# Nanobody design against a luciferase-like domain-containing protein

Target, a luciferase-like domain-containing protein from Actinomycetes: MPLPSAPLRKLGFLTIGLFDETDPRRGHESTLEIIQLGEHSEGPGERLWYGGGSLGSARWAGEHGMNFLISSVVKAEGGTDFADIQQSHIHAFRAAHPDGERARVSQGLVVIPTDSATADQRARYEEYAAKRLPRTTTPQGPAGLLFSPDFVGTANEIAERLYDHAAFREVDEVAFALPFTFEHDDYVQILTDIATALGPALGWRP

Starting nanobody, numbered sequentially rather than by an antibody scheme: EVQLVESGGGLVQAGGSLRLSCVASGIPLRKSFLAWYRQPPGNERDWVATIYGDSTKYADSVKGRFTVSRDNAKNTLYLQMNSLEPEDTATYYCWDLFTNIWGQGTLVTVSS

Computed backbone of the complex, before any changes:
């Protein structure tokens, strides 16, 4: 049974790491930097974006009338399901925001489409996700951080999972966080599949 | 303001070659994820090729015949099309993923 198509209005990217083989630490750190969402600044007076991964920061951003980027890494804060936690942040943000349900939210996600991947690429991506799987269900470190699942699969498989995602159903903008340590050929394959397969499967039209 | 402007389209006989250009203003292409798309008459746009950094990827229908490249000093994206076939007839567009900006297109007609 085909999943219903939901229009995704905007597609953004949190980070496109610059891998520098002469300075791998710099490439890794650049991957952590925020990349501008797929919407360019409209000039002075444009509403600020606030990136957050806690219930308190979601409320704070809402109270200050900001736009909100919900992180692909969140504080668990007693929660056990990543999608439910992101959803609760969206609700808290909008409840505190003067624009209410119209307040803009972009959802941080990690996707790795494999439609045009080689067998070697698929194997490496699946191993990458498997090693990180415990971080998606068990809070990590003293801050109790919970990580987004790494959605590895064909565009259709990823879309099916996202349409069942409690937070994804609440938004029409996403910000994809790309893995830190992949090769440039991997990034070109992943981004091509996002543009040509996954985006369209999510209702996004360039 | 970001703009992409294609040029180089025209009429060419099957087996011929053509080089398309896409000049960008308002963004530096060296950090961009760039693509060529084409729209055959009466059909939807089809992906042709992408380039990011020095890495490229091509649709199966053009592999070995088309080459995408970028000249960062001129802020220009190129598509070298060799061994053209009538099925390559289309309006060719350049596109930047991160800004979601399209060019206006340049028409390529390949006669049999």
């Amino acid at each position: 049974m085909p999943l219903p198509s939901a229009p995704l209005r905007k597609l953004g990217f949190l980070t496109i790491g610059l891998f520098d083989e002469t300075d791998p630490r710099r490439g890794h750190e650049s991957t952590l930097e925020i990349i501008q969402l797929g919407e360019h600044s409209e000039g002075p007076g444009e509403r600020l974006w606030y990136g957050g991964g806690s219930l308190g920061s979601a409320r704070w951003a809402g109270e200050h009338g900001m736009n909100f980027l919900i992180s692909s890494v969140v504080k668990a804060e007693g929660g056990t399901d990543f999608a439910d936690i992101q959803q609760s942040h969206i609700h808290a943000f909008r409840a505190a925001h003067p624009d209410g349900e119209r307040a803009r939210v972009s959802q941080g996600l990690v996707v790795i489409p494999t439609d045009s991947a080689t067998a070697d690429q698929r194997a490496r991506y699946e191993e990458y996700a498997a090693k990180r799987l415990p971080r998606t269900t068990t809070p990590q470190g003293p801050a109790g951080l919970l990580f987004s699942p790494d959605f590895v699969g064909t565009a259709n498989e990823i879309a099916e999972r996202l349409y069942d995602h409690a937070a994804f159903r609440e938004v029409d903008e996403v910000a994809f966080a790309l893995p830190f340590t992949f090769e440039h050929d991997d990034y070109v394959q992943i981004l091509t599949d996002i543009a040509t397969a996954l985006g369209p499967a999510l209702g996004w039209r360039p | 303001e970001v703009q992409l402007v294609e040029s180089g389209g025209g009429l060419v006989q099957a087996g011929g070659s053509l080089r398309l250009s896409c000049v960008a203003s308002g963004i530096p292409l060296r950090k961009s994820f760039l693509a060529w798309y084409r729209q055959p008459p009466g059909n939807e746009r089809d992906w042709v090729a992408t380039i990011y950094g020095d890495s490229t990827k091509y649709a199966d229908s053009v592999k070995g015949r088309f080459t995408v490249s970028r000249d960062n000093a001129k802020n220009t994206l190129y598509l070298q099309m060799n061994s053209l076939e009538p099925e390559d007839t289309a309006t060719y567009y350049c596109w930047d993923l991160f800004t979601n900006i399209w060019g206006q297109g340049t028409l390529v007609t390949v006669s049999s």

All structures and binding changes here come from computational prediction, not from measurement.

## CDR3 and CDR2 along the target helix

The first variant carries L97->F in the binder's CDR3, where the leucine rests against target F13 and L191. Compared with the starting design, the mutation produces tighter predicted binding, and this variant becomes the incumbent, the best design so far and the basis for the next mutation. The phenylalanine keeps both contacts and also reaches target I194, A195 and W204. The larger ring probably fills this hydrophobic patch more completely.

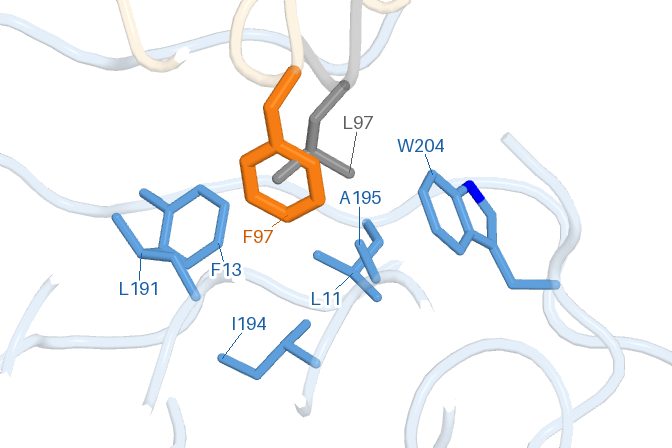
Binder L97->F, with the old side chain in gray, the new one in orange, and target L11, F13, L191, I194, A195 and W204 in blue. Each close-up shows one of several predicted models, with close polar atoms joined by dashes; the text follows the consensus of the predictions, so the two can differ.

In CDR2, Y52->W replaces a tyrosine that lies against target Y187 and V188. Carrying it, the binder is predicted to bind worse than the incumbent, so Y52 stays. The tryptophan keeps those partners, adds target H184 and L191, and makes a backbone hydrogen bond with H184. However, binder S55 loses its packing against target H184 and D185, and binder F97 loses target W204. The bulkier ring may gain its contacts at the expense of other parts of the interface.

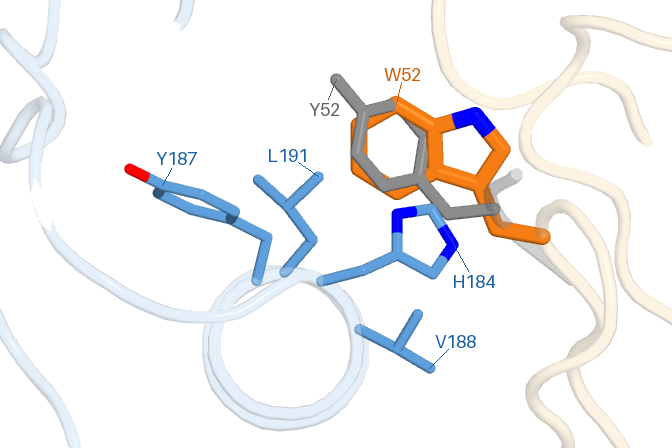
Binder Y52->W beside target H184, Y187, V188 and L191.

T99->L changes a CDR3 threonine that only grazes target G38. Relative to the incumbent, the variant is expected to bind better, and L99 is carried forward. The leucine has no consistent target partner, and contacts lapse between binder F33 and target T192, binder F97 and target W204, and binder N100 and target P206. The contacts do not explain the gain, though an effect on the loop's shape is possible.

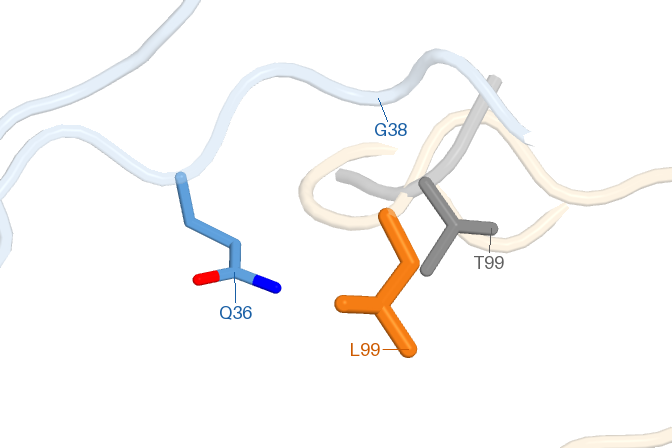
Binder T99->L with target Q36 and G38.

K57->W replaces a CDR2 lysine that hydrogen-bonds to target S116 and lies along V188, Q189 and T192. The predicted outcome against the incumbent is a large loss, and K57 is kept. The variant cannot be placed reliably on the target, so its contacts are unknown. A rigid ring is probably a poor substitute for a flexible chain that can cross the helix and put an amine beside S116.

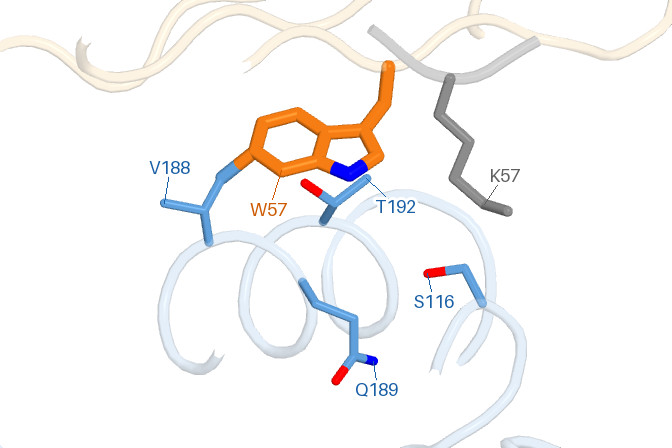
Binder K57->W with target S116, V188, Q189 and T192.

F97->L restores the original CDR3 leucine, now with L99 present, removing a ring that touches target F13, L191, I194 and A195. Compared with the incumbent, this produces much looser modelled binding, so F97 remains. The leucine reaches only F13 and L191. Binder N100 regains target P206, while binder T50 loses target V188. Both directions of this swap suggest that the ring's extra reach matters.

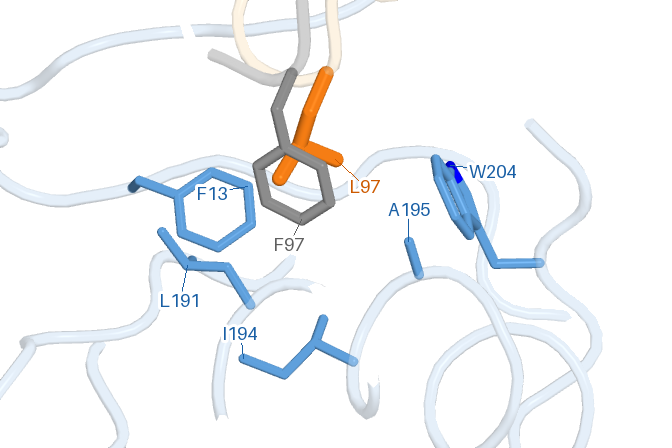
Binder F97->L among target F13, L191, I194, A195 and W204.

## CDR1 and the edges of the interface

In CDR1, F33->L shrinks a side chain that contacts target Y187, V188 and L191. With this mutation, the binder is predicted to bind worse than the incumbent, which stays in place. The leucine holds only L191, and binder W95 loses target P206. Leucine may give up much of the ring's packing while still taking up room between the two proteins.

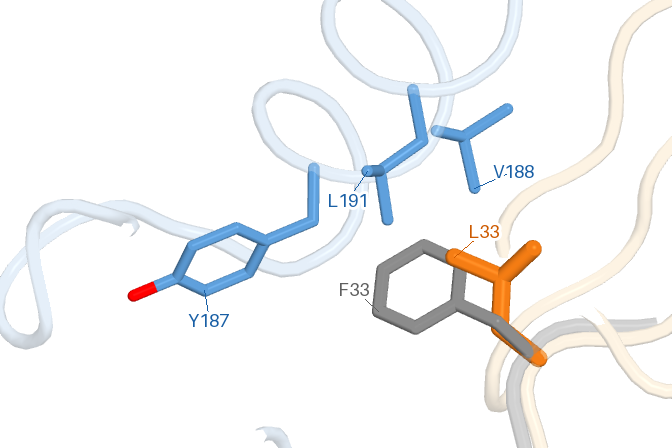
Binder F33->L facing target Y187, V188 and L191.

K57->R keeps the positive charge of the CDR2 lysine that bonds to target S116 and runs past V188, Q189 and T192. Relative to the incumbent, the variant is expected to bind far worse, and it is dropped. No dependable bound arrangement emerges. Since arginine and tryptophan both fare badly, charge alone seems insufficient, and the position may need lysine's slim shape and compact tip.

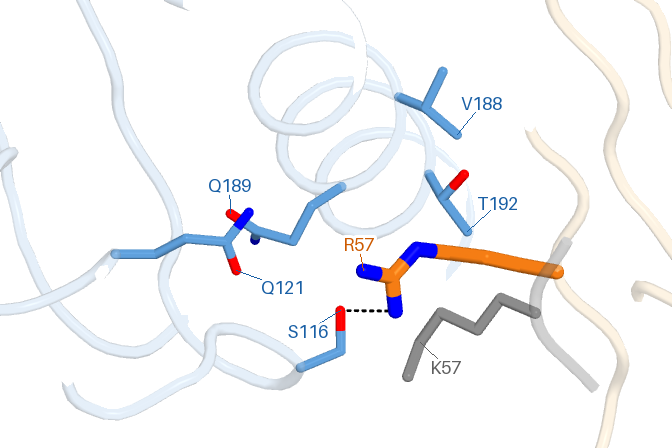
Binder K57->R with target S116, Q121, V188, Q189 and T192.

L99->E puts an acid in place of the CDR3 leucine, which has no stable contact with the target. With the incumbent as the point of comparison, the computed outcome is a large loss, and L99 stays. Glutamate finds no lasting partner either, so the contacts offer no explanation. The order of leucine, then threonine, then glutamate does follow hydrophobicity, which could reflect how the loop packs within the binder.

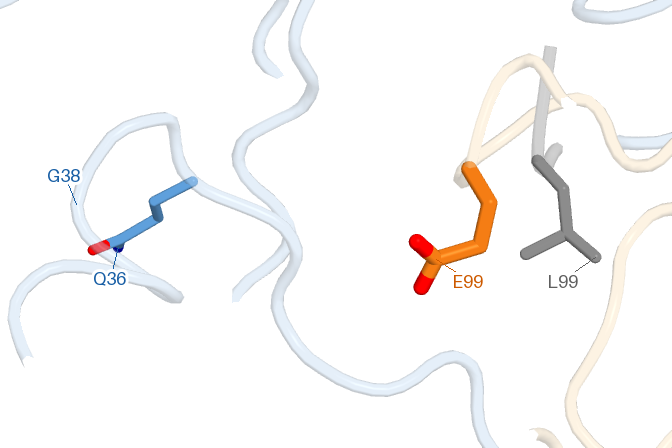
Binder L99->E with target Q36 and G38.

F33->A cuts the CDR1 side chain that meets target Y187, V188 and L191 down to a methyl group. Compared with the incumbent, the mutation produces tighter predicted binding, and this variant takes over. The alanine only brushes L191, so direct contact does not account for the gain. Clearing the space may let neighbouring binder residues settle better against the helix. On that reading, leucine offers neither the ring's packing nor alanine's clearance.

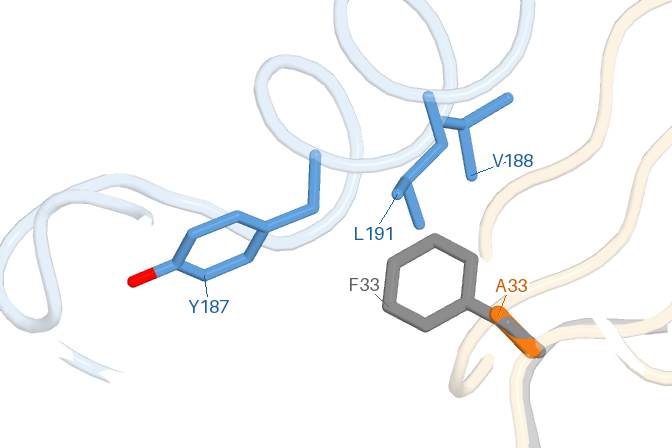
Binder F33->A facing target Y187, V188 and L191.

## The CDR2 face and the adjoining hydrophobic patch

T50->I replaces a CDR2 threonine that touches target V188 and hydrogen-bonds to T192. Carrying it, the binder is modelled as binding far worse than the incumbent, and T50 is retained. Isoleucine contacts target V188 and L191 but has no hydroxyl for T192. Binder F97 picks up target F13 and binder F98 picks up target L178, while binder K57 loses its bond to target S116 and binder W95 loses target A195. The added nonpolar contact apparently cannot repay the missing hydrogen bonds.

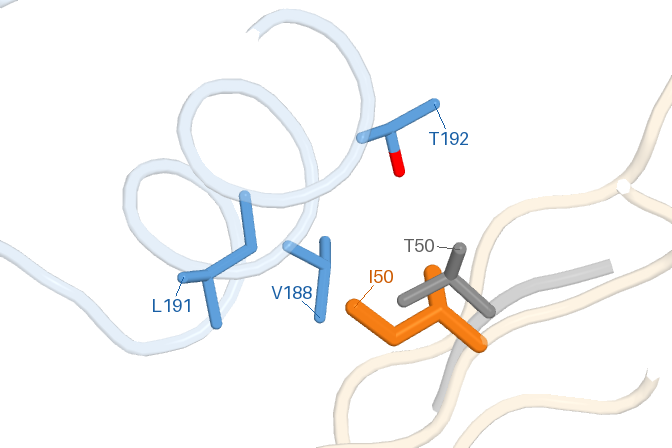
Binder T50->I beside target V188, L191 and T192.

Y52->F removes the hydroxyl from the CDR2 tyrosine, which now sits against target H184 and Y187. Relative to the incumbent, the variant is predicted to bind about the same, and Y52 stays. Phenylalanine touches the same residues, suggesting that the ring does the work here and the hydroxyl adds little.

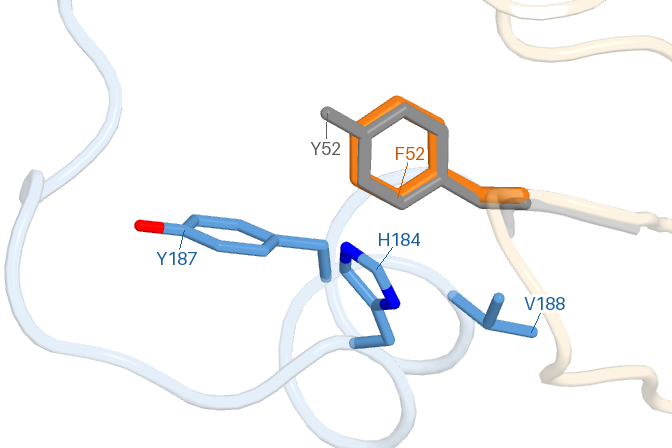
Binder Y52->F beside target H184, Y187 and V188.

In CDR3, F98->D substitutes a short acid for a ring that rests on target F13 and L191. The predicted outcome against the incumbent is a large loss, so F98 is kept. The variant's position on the target is too uncertain to assign contacts. Aspartate probably forfeits the ring's packing and would have to shed water beside nonpolar side chains that cannot balance its charge.

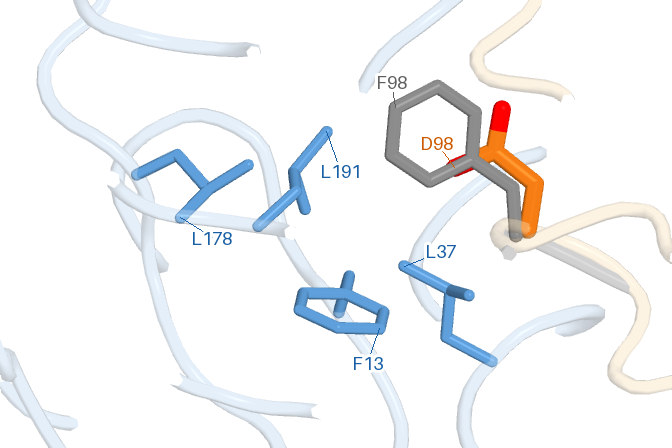
Binder F98->D, laid onto the earlier design's pose, with target F13, L37, L178 and L191.

I51->A shortens a CDR2 residue that makes only glancing contact with target V188. Compared with the incumbent, it produces roughly equivalent predicted binding and is not adopted. Alanine likewise just skims V188, and binder D54 gains a backbone hydrogen bond with target H184 without an evident net benefit. This side chain seems to contribute little to the interface.

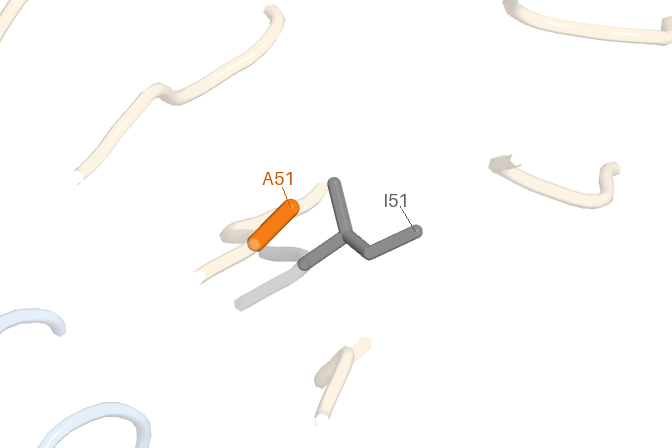
Binder I51->A, with no target residue close enough to be drawn.

S55->Y enlarges a CDR2 serine that nestles against target H184, D185 and V188 and hydrogen-bonds to both the backbone and the side chain of D185. With tyrosine there, the binder is expected to bind far worse than the incumbent, and S55 stays. The prediction yields no trustworthy binding geometry. The ring is probably too large for the site and would carry its hydroxyl well beyond the serine's partners.

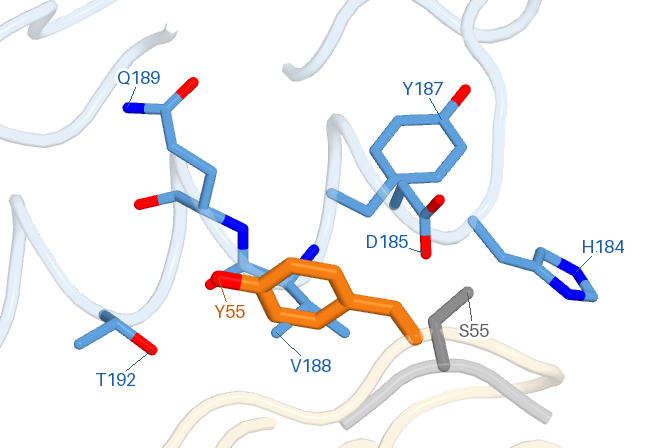
Binder S55->Y, laid onto the earlier design's pose, with target H184, D185, Y187, V188, Q189 and T192.

T50->N puts an amide in place of the CDR2 threonine that contacts target V188 and bonds to T192. Relative to the incumbent, the variant is predicted to bind far worse, and T50 remains. No reliable complex is found from which to read contacts. Taken with the isoleucine result, this suggests that neither polarity nor a branched shape is enough alone, and that threonine suits the site by combining them in a small side chain.

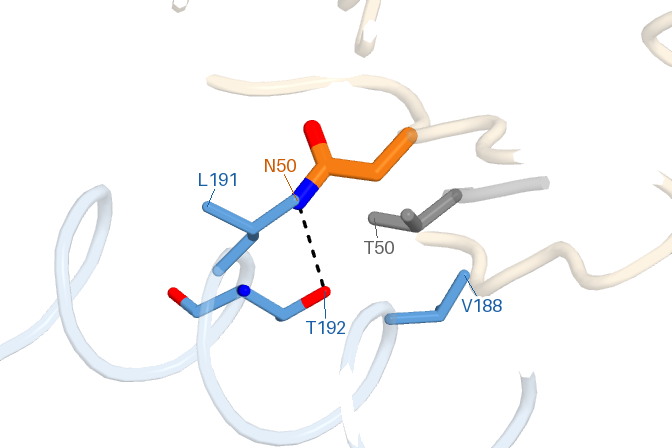
Binder T50->N with target V188, L191 and T192.

## The whole interface

The best design overall carries F33->A, L97->F and T99->L. It is predicted to bind far better than the starting nanobody, and its interface is modelled with confidence.

Final sequence: EVQLVESGGGLVQAGGSLRLSCVASGIPLRKSALAWYRQPPGNERDWVATIYGDSTKYADSVKGRFTVSRDNAKNTLYLQMNSLEPEDTATYYCWDFFLNIWGQGTLVTVSS

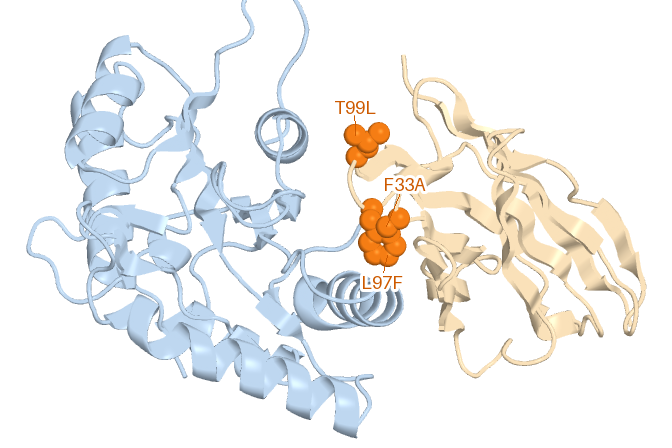
The whole final complex, with the target in pale blue, the binder in pale orange, and the side chains that differ from the start as orange spheres.

The predictions favor a binder that covers the target's helical stretch from H184 to T196, along with nearby F13, W204 and P206. On the hydrophobic side, they favor phenylalanine at binder positions 97 and 98, which in the final design together contact target F13, L191, T192 and A195. Binder W95 meets target A195, W204 and P206, binder Y37 and W102 also touch P206, and binder W47 covers target T192 and T196, although no variant tests these aromatics.

In the binder's CDR2, the predictions favor closely fitted hydrogen-bonding side chains: T50 for target T192, S55 for target D185, and K57 for target S116. Binder position 52 does about equally well with tyrosine or phenylalanine, and position 51 tolerates alanine. Alanine at binder position 33 and leucine at 99 are preferred despite little or no direct contact.

The binder changes that the predictions disfavor are extra bulk at 52, 55 or 57, an acid at 98 or 99, leucine at 33 or 97, and isoleucine or asparagine at 50. Even a conservative swap such as K57->R can carry a large predicted cost, and added contacts are no guarantee of a gain when existing packing or hydrogen bonds are lost.